Interviewer: The target is a bacterial DUF2442 domain-containing protein, with this sequence: MIWITEAEYIREYKIRLVFNTGAEGIADLEDVLKNDKREIFRLTAKPGNFTKFRVEADTLVWDTGLDLAPEFLFDCVKLGEMVRG

The starting nanobody, numbered sequentially along its chain, is: QVQLVESGGGLVQAGGSLRLSCAVSGRSSSRYIIGWFRQAPGKEREFVAGISSSGGSTYVADSAKGRFTISRDNAKNSVYLQMDSLKPEDTALYYCAADFFRGSDISTEAEHYHYWGQGTQVTVSS

In silico complex, binder last:
């Protein structure tokens, strides 16, 4: 079972994530937010809303109510390169 | 990774019933919206029914309304599609799929589902 332990805003639509497995990396959520036409994605993509997230109940949750599954976010990170070395 | 495994398909006479199961591995099926889609030969994949992450809300496509019921058992990490009064036009490969956004409305658009099972065949003879 995988869950998120840390989340840090980097820039644009990039968030650094750390998982309970010890894996970490950058998730770039730009395409996720821009390609999904549902209203909650549009709201979360607004500059003032995207940075308002927290780790809650093992997942990443935004003030808009968007809640993205940890397994999906793990796939988004594409484990390999650490931007923040 | 999230894995979805469908089961319960088969051959049945028109008017009969089948119950499909979708076993979800990963964190928990209660964290995903689950949708059932189907694809018949020569046709586009179409939405059949969906259920919220908690199981508190469901949505059934018009073509299946009154005949199909979707439910979930979060203790078993499973979602079920009960199909009654089956018709030959229900013949298709049935897929379950998971939407990574747990708090949204149930979507009927396949592009919103990013984890897919391999499908189970349902064949309804006349």
């Amino acid at each position: 079972m995988i869950w998120i332990t840390e989340a840090e805003y980097i820039r644009e639509y990039k968030i650094r994530l750390v998982f309970n497995t010890g894996a970490e990396g950058i998730a770039d959520l730009e395409d996720v937010l821009k390609n999904d036409k549902r209203e909650i994605f549009r709201l979360t993509a607004k500059p003032g809303n995207f940075t308002k997230f927290r780790v809650e109940a093992d997942t990443l949750v935004w003030d808009t109510g968007l809640d993205l599954a940890p397994e999906f976010l793990f796939d988004c990170v594409k484990l390999g390169e650490m931007v923040r070395g | 990774q999230v894995q979805l495994v469908e089961s319960g398909g088969g051959l049945v006479q028109a008017g009969g019933s089948l119950r499909l199961s979708c076993a979800v591995s990963g964190r928990s099926s209660s964290r995903y919206i689950i949708g059932w889609f189907r694809q018949a030969p020569g046709k586009e994949r179409e939405f059949v029914a969906g259920i919220s992450s908690s199981g508190g809300s469901t949505y059934v496509a018009d073509s299946a309304k009154g005949r199909f019921t979707i439910s979930r058992d979060n203790a078993k990490n499973s979602v079920y599609l009960q199909m009654d009064s089956l018709k030959p036009e229900d013949t298709a490969l049935y897929y379950c799929a998971a939407d990574f956004f747990r708090g949204s409305d149930i979507s009927t658009e396949a592009e919103h589902y990013h984890y897919w099972g391999q499908g189970t065949q349902v064949t309804v003879s006349s």

Designer: All the structures and outcomes here are computed predictions, and none is an experimental measurement.

Interviewer: The first design is D99G. The binder's Asp99, in CDR3, forms a salt bridge with target Arg38. True or false: this would cost the binder some of its binding?

Designer: True, binding is predicted to fall, and no reliable pose emerges. Glycine cannot pair with Arg38 and may also loosen the loop. Asp99 stays.

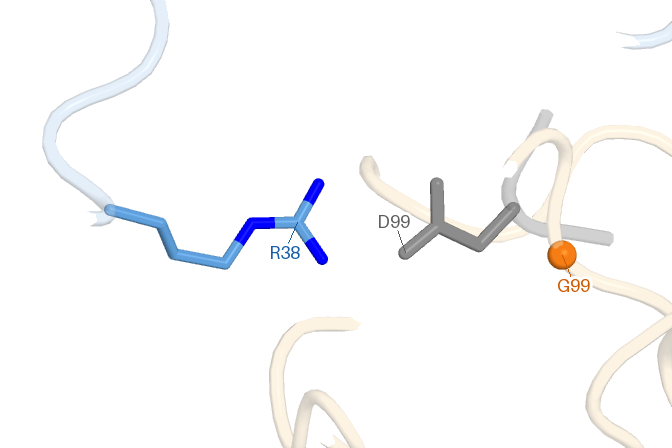
D99G beside target Arg38, with the old side chain in gray, the new one in orange and target residues in blue. Throughout, dashed lines are the polar contacts of just the one model drawn; some don't hold up in repeat predictions, and the text doesn't count them.

Interviewer: The binder's Phe100, in CDR3, rests against target Val32, Phe41, Leu68 and Phe72, and makes a backbone-to-backbone hydrogen bond with Ala69. Might the F100I variant be expected to bind more poorly?

Designer: No, binding should be similar. In a shifted pose, Ile100 keeps Leu68, Phe72 and the backbone bond, although binder Arg102 loses its salt bridge to target Asp67. The aromatic ring seems dispensable, but with no gain, the starting design remains the current lead.

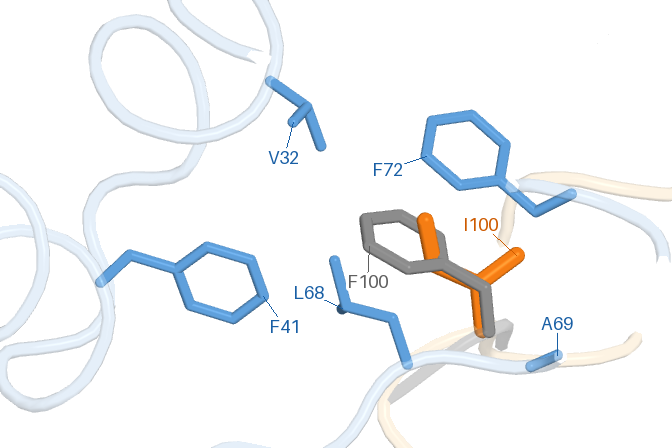
F100I with target Val32, Phe41, Leu68, Ala69 and Phe72.

Interviewer: Consider Y32F+F100V+H114Y. Besides Phe100, this replaces the binder's CDR1 Tyr32, which touches target Ala69 and hydrogen-bonds to Glu71, and CDR3 His114, which touches target Phe72. Does it confer improved recognition?

Designer: Yes, predicted recognition improves greatly, making this the current lead. Phe32 lies against Ala69 and Glu71, Val100 keeps the Ala69 backbone bond, and both Val100 and Tyr114 touch Phe72. The pose shifts, adding backbone hydrogen bonds from binder Gly103 and His112 to target Asp67 and Arg38, respectively. CDR3 may sit better, though no single substitution can take the credit.

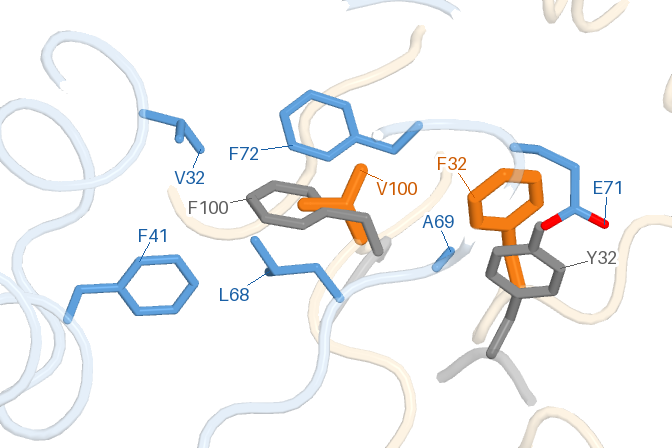
F100V and Y32F with target Val32, Phe41, Leu68, Ala69, Glu71 and Phe72.

Interviewer: The binder's Ser30, in CDR1, only grazes target Glu71. Is binding gained or reduced with S30F?

Designer: Gained, according to the prediction, so Phe30 joins the current lead. It also just brushes Glu71, and the contacts don't explain the improvement.

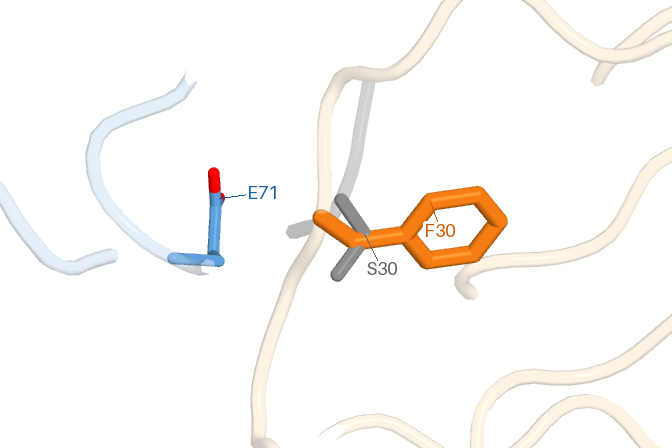
S30F near target Glu71.

Interviewer: The binder's Tyr115, at the end of CDR3, leans on target Phe72 and hydrogen-bonds to Asp75. True or false: Y115H would cost some binding?

Designer: True, and the predicted loss is large. His115 makes no lasting contact, the pose moves, and binder Gln1 and Val2 let go of Asp75. Histidine is probably too short to serve both of tyrosine's partners. Tyr115 stays.

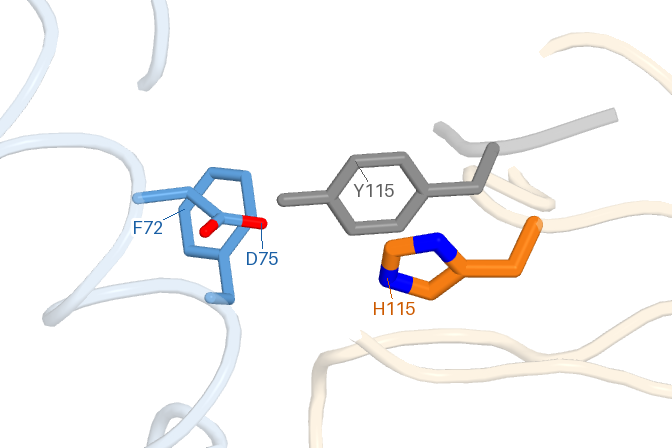
Y115H with target Phe72 and Asp75.

Interviewer: Next door, binder Tyr114 also lies against target Phe72. Might Y114E be expected to bind more poorly?

Designer: Yes, much poorer binding is expected. Glu114 still touches Phe72, but a carboxylate is probably a poor substitute for a ring beside that hydrophobic side chain, especially on an acid-rich surface. We keep Tyr114.

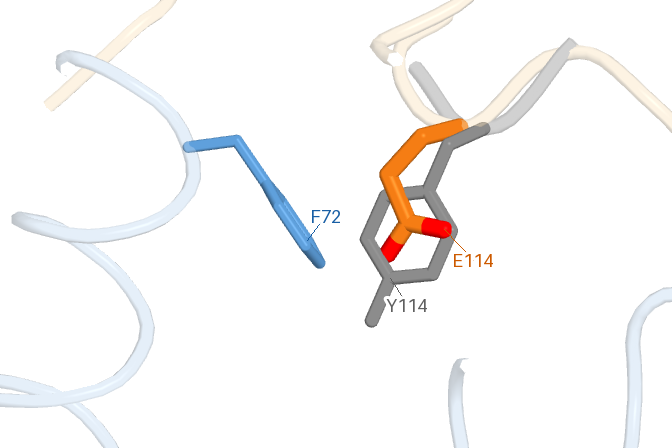
Y114E with target Phe72.

Interviewer: The binder's Ser104, in CDR3, makes only glancing contact with target Arg38 in the current lead. Does S104R confer improved recognition?

Designer: No, modelled recognition worsens sharply. Arg104 finds no steady partner, and binder Phe101 and Gly103 lose their contacts with target Asp67. Either its bulk or repulsion from Arg38 could disturb the loop. Serine stays.

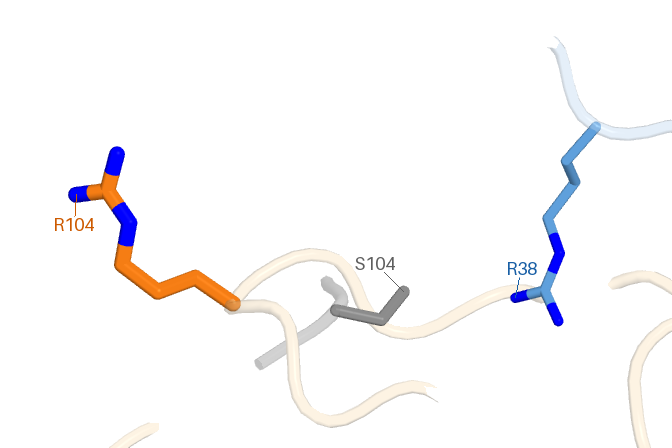
S104R near target Arg38.

Interviewer: And with S104W, which puts a large, uncharged ring in place of that same serine, is binding gained or reduced?

Designer: Greatly reduced in the prediction. Trp104 has no lasting contact either. The same Asp67 contacts disappear, along with binder His112's backbone bond to target Arg38. Since charged and neutral replacements both suffer, size is a likelier cause than charge alone, and Ser104 remains.

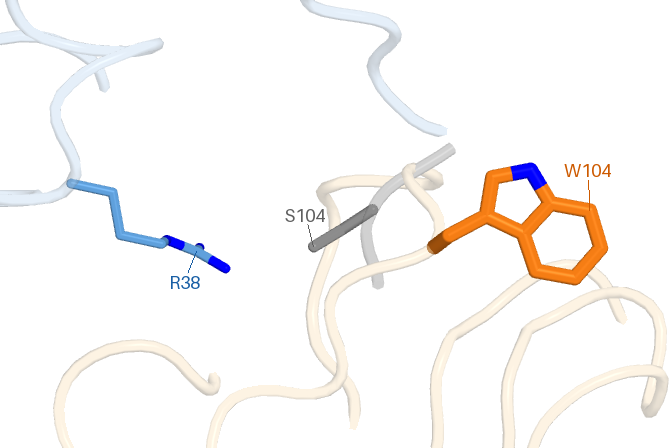
S104W near target Arg38.

Interviewer: Binder Val100 touches target Phe72 and bonds to the backbone of Ala69. True or false: V100R would cost some binding?

Designer: True, a large loss is predicted. Arg100 keeps both contacts, but the pose shifts, and the binder's N-terminus leaves target Asp75. A site that accepts phenylalanine, isoleucine and valine probably accommodates a long, charged side chain badly. Valine stays.

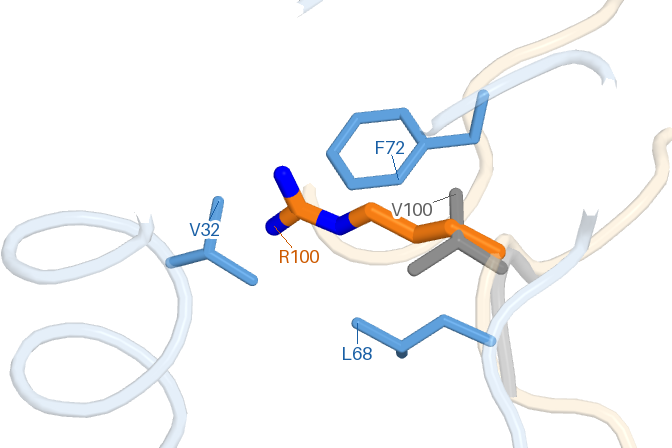
V100R with target Val32, Leu68 and Phe72.

Interviewer: Take S28E+F32P+F101L. In CDR1, binder Ser28 skims target Met1, and Phe32 contacts Ala69 and Glu71. In CDR3, Phe101 nestles among target Arg38, Ile40, Phe41, Leu66 and Asp67. Might this variant bind more poorly?

Designer: Yes, it should bind far more poorly, so none of these is kept. Glu28 and Pro32 have no steady contacts, and Leu101 reaches only Arg38 and Phe41. Thinner packing in both loops is a plausible cause, but the individual effects can't be separated.

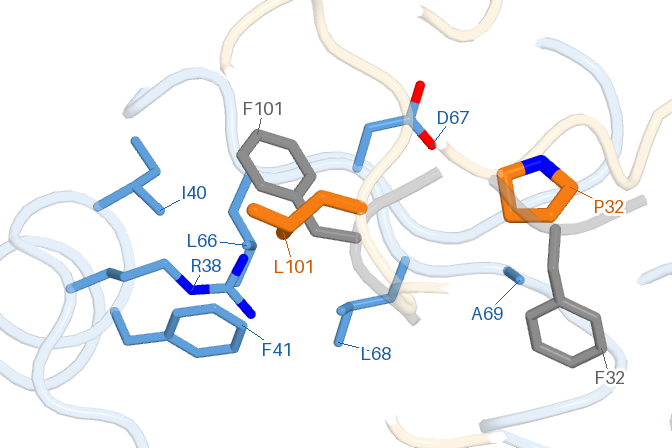
F101L and F32P with target Arg38, Ile40, Phe41, Leu66, Asp67, Leu68 and Ala69.

Interviewer: D99E lengthens the binder's acid that pairs with target Arg38. Does it confer improved recognition?

Designer: No, predicted recognition is about the same. Glu99 preserves the salt bridge, though some packing elsewhere is lost. Together with the glycine result, this suggests that the charge matters more than the exact length. The current lead keeps Asp99.

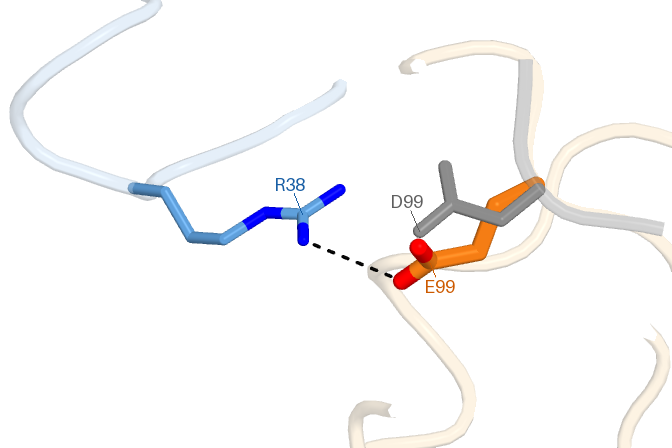
D99E with target Arg38.

Interviewer: Back to binder Phe101, which sits against target Ile40, Phe41 and Leu66, flanked by Arg38 and Asp67. Is binding gained or reduced with F101R?

Designer: Reduced, by a wide predicted margin. Arg101 still touches Arg38, Phe41 and Leu66, but loses Ile40 and Asp67, and binder Gly103's bond to Asp67 breaks. Placing a positive charge beside Arg38, on a largely hydrophobic patch, is the likely problem. Phe101 stays.

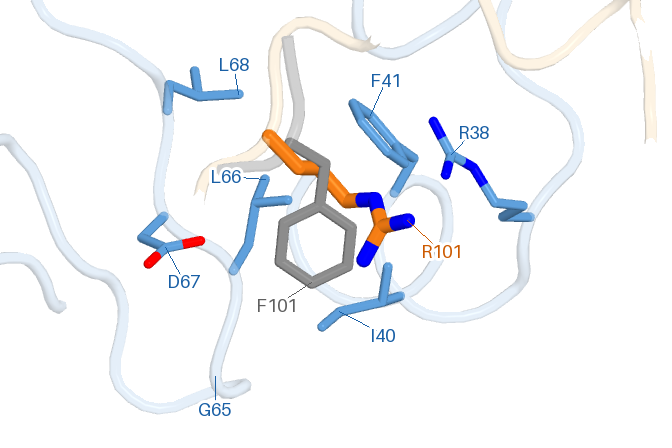
F101R with target Arg38, Ile40, Phe41, Gly65, Leu66, Asp67 and Leu68.

Interviewer: F30Y+F32M+D99E changes the binder's Phe30, which grazes target Glu71, Phe32, which lies on Ala69 and Glu71, and Asp99, the partner of Arg38. True or false: this would cost some binding?

Designer: True, predicted binding drops steeply, and the design is set aside. In a shifted pose, Tyr30 spreads over target Thr59 and Asp67 through Pro70, hydrogen-bonding to Asp67. Met32 only brushes its partners, while Glu99 keeps the salt bridge. D99E alone is neutral, so suspicion falls on the CDR1 substitutions. New contacts needn't mean a better fit.

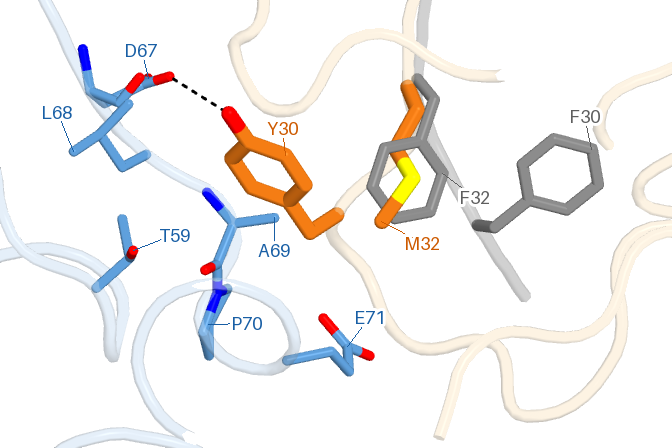
F30Y and F32M with target Thr59, Asp67, Leu68, Ala69, Pro70 and Glu71, the old binder laid onto the new pose.

Interviewer: The binder's Arg27, in CDR1, touches target Phe74 and forms a salt bridge with Asp75. Might R27N be expected to bind more poorly?

Designer: No, binding should be similar. Asn27 has no steady contact, but binder Ser28, Phe30 and Arg31 pick up target Glu71, Met1 and Pro70, respectively, perhaps compensating. The current lead keeps Arg27, although its salt bridge looks dispensable.

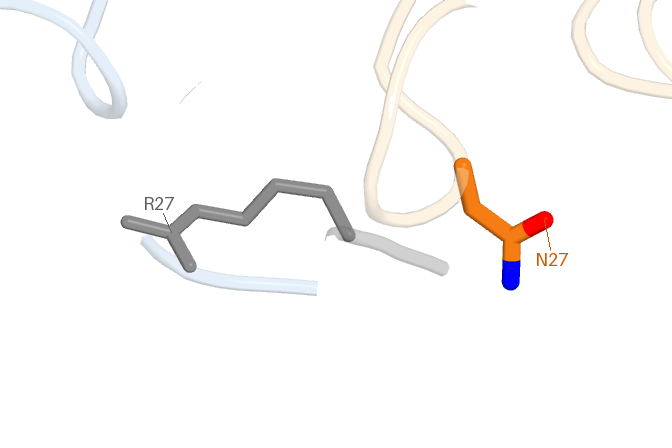
R27N, with the old binder laid onto the new pose and no target residue close enough to draw.

Interviewer: Now V100R+F101I+H112N, all in CDR3. Binder Val100 contacts target Ala69 and Phe72, Phe101 covers the patch around Phe41, and His112 rests on Arg38 with a backbone hydrogen bond. Does this confer improved recognition?

Designer: No, it is predicted to be much worse, and we drop it. Arg100 gains a salt bridge to target Asp36 but sits near the like-charged Arg38. Ile101 touches only Arg38 and Phe41, and Asn112 keeps the packing without the hydrogen bond. V100R is very costly alone, so the others' share is unclear.

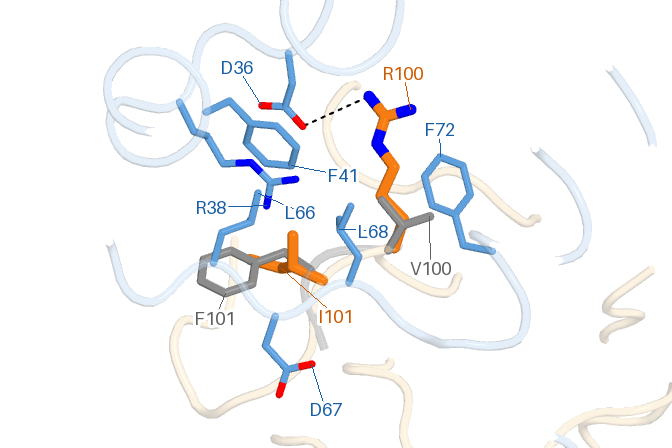
F101I and V100R with target Asp36, Arg38, Phe41, Leu66, Asp67, Leu68 and Phe72.

Interviewer: Binder Ser29, in CDR1, touches target Met1, while Phe32 lies on Ala69 and Glu71, and Phe101 on the Phe41 patch. Is binding gained or reduced with S29Y+F32M+F101N?

Designer: Reduced in the model, so the current lead stands. Tyr29 still touches Met1, Met32 retains only Ala69, and Asn101 only Phe41 and Leu66. Losing the packing of the phenylalanine rings may be responsible, though this design can't apportion the blame.

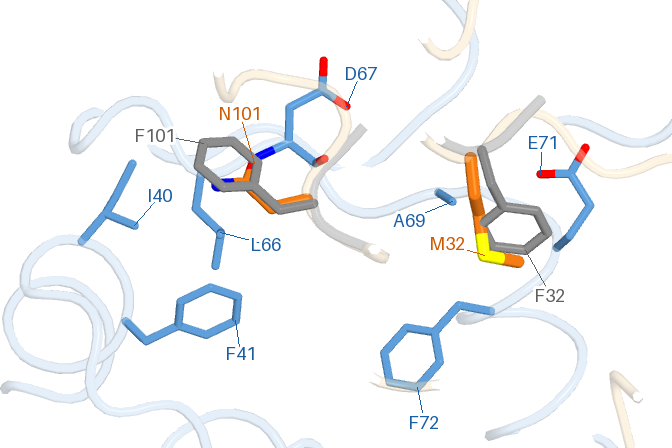
F101N and F32M with target Ile40, Phe41, Leu66, Asp67, Ala69, Glu71 and Phe72.

Interviewer: The binder's Ile33, in CDR1, has no lasting contact with the target. True or false: I33P would cost some binding?

Designer: False; it is predicted to gain binding and becomes the current lead. Pro33 makes no steady contact either, but binder Ser28 and the backbone of Ser29 now hydrogen-bond to target Glu71, while Gln1 and Val2 release Asp75. Proline restricts the backbone, which may hold CDR1 in a shape that suits Glu71.

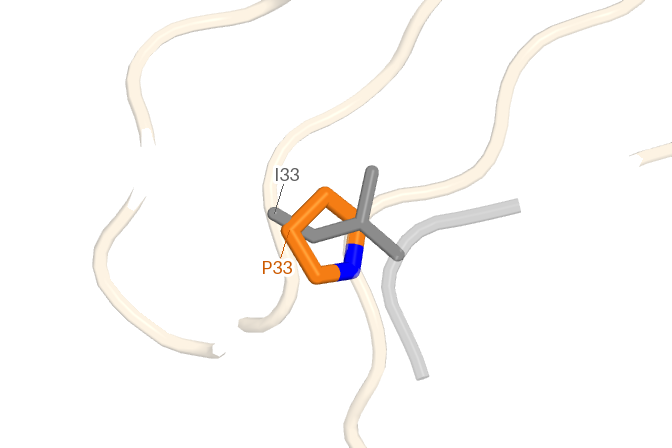
I33P, with no target residue close enough to draw.

Interviewer: In this lead, binder Ser28 hydrogen-bonds to target Glu71, Ser104 to Arg38, and Tyr114 to Asp36 while touching Phe72. Might S28R+S104D+Y114K bind more poorly?

Designer: Yes, far poorer binding is expected, and it isn't carried forward. Arg28 touches target Ile2 and Glu71 without the hydrogen bond, and Asp104 finds no steady partner. Lys114 forms a salt bridge with Asp36, but leaves Phe72 and lies near the positive Arg38. Together, the new charges apparently fail to replace the lost hydrogen bonds and ring packing.

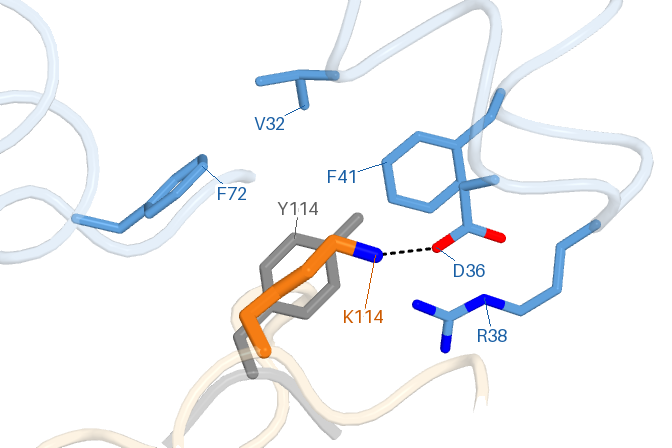
Y114K with target Val32, Asp36, Arg38, Phe41 and Phe72.

Interviewer: F32Y restores the original tyrosine where binder Phe32 lies against target Ala69 and Glu71. Does it confer improved recognition?

Designer: No, predicted recognition worsens. Tyr32 keeps the packing and hydrogen-bonds to Glu71, but binder Ser29's backbone bond to Glu71 disappears. The hydroxyl may compete for that acid, so in this setting phenylalanine is preferred and stays.

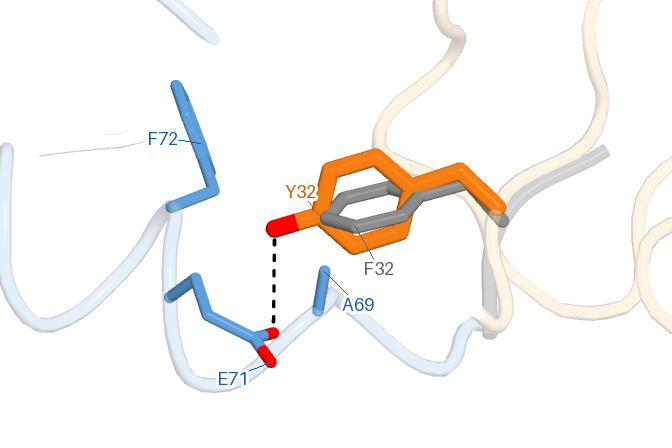
F32Y with target Ala69, Glu71 and Phe72.

Interviewer: Which design comes out best overall?

Designer: The one carrying S30F+Y32F+I33P+F100V+H114Y. It is predicted to bind far better than the start, with a confidently modelled interface. Its sequence is: QVQLVESGGGLVQAGGSLRLSCAVSGRSSFRFPIGWFRQAPGKEREFVAGISSSGGSTYVADSAKGRFTISRDNAKNSVYLQMDSLKPEDTALYYCAADVFRGSDISTEAEHYYYWGQGTQVTVSS

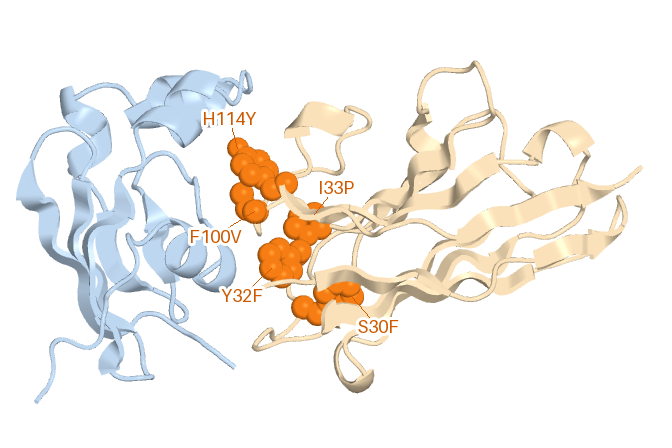
The whole final complex, with the target in pale blue, the binder in pale orange and side chains that differ from the start as orange spheres.

Interviewer: So what does this target want from a binder?

Designer: The predictions favor an interface carried mainly by CDR3. They call for an acid at binder position 99 to pair with target Arg38, a hydrophobic residue such as valine at 100, and phenylalanine at 101 against target Ile40, Phe41 and Leu66. The binder's backbone at 100, 102 and 103 bonds to target Ala69 and Asp67, with a small serine at 104. Tyrosines at 114 and 115 pack against target Phe72 and hydrogen-bond to Asp36 and Asp75.

In CDR1, they favor phenylalanine at 32 and proline at 33, with Ser28 and Ser29 bonding to target Glu71. Phe30 is also preferred, for reasons that remain unclear.

They argue against removing the acid at 99, putting arginine at 100 or 101, adding bulk at 104, placing a charge at 114 or shortening Tyr115. On this surface, an extra salt bridge or hydrogen bond is not expected to help if it displaces the packing and backbone bonds already there.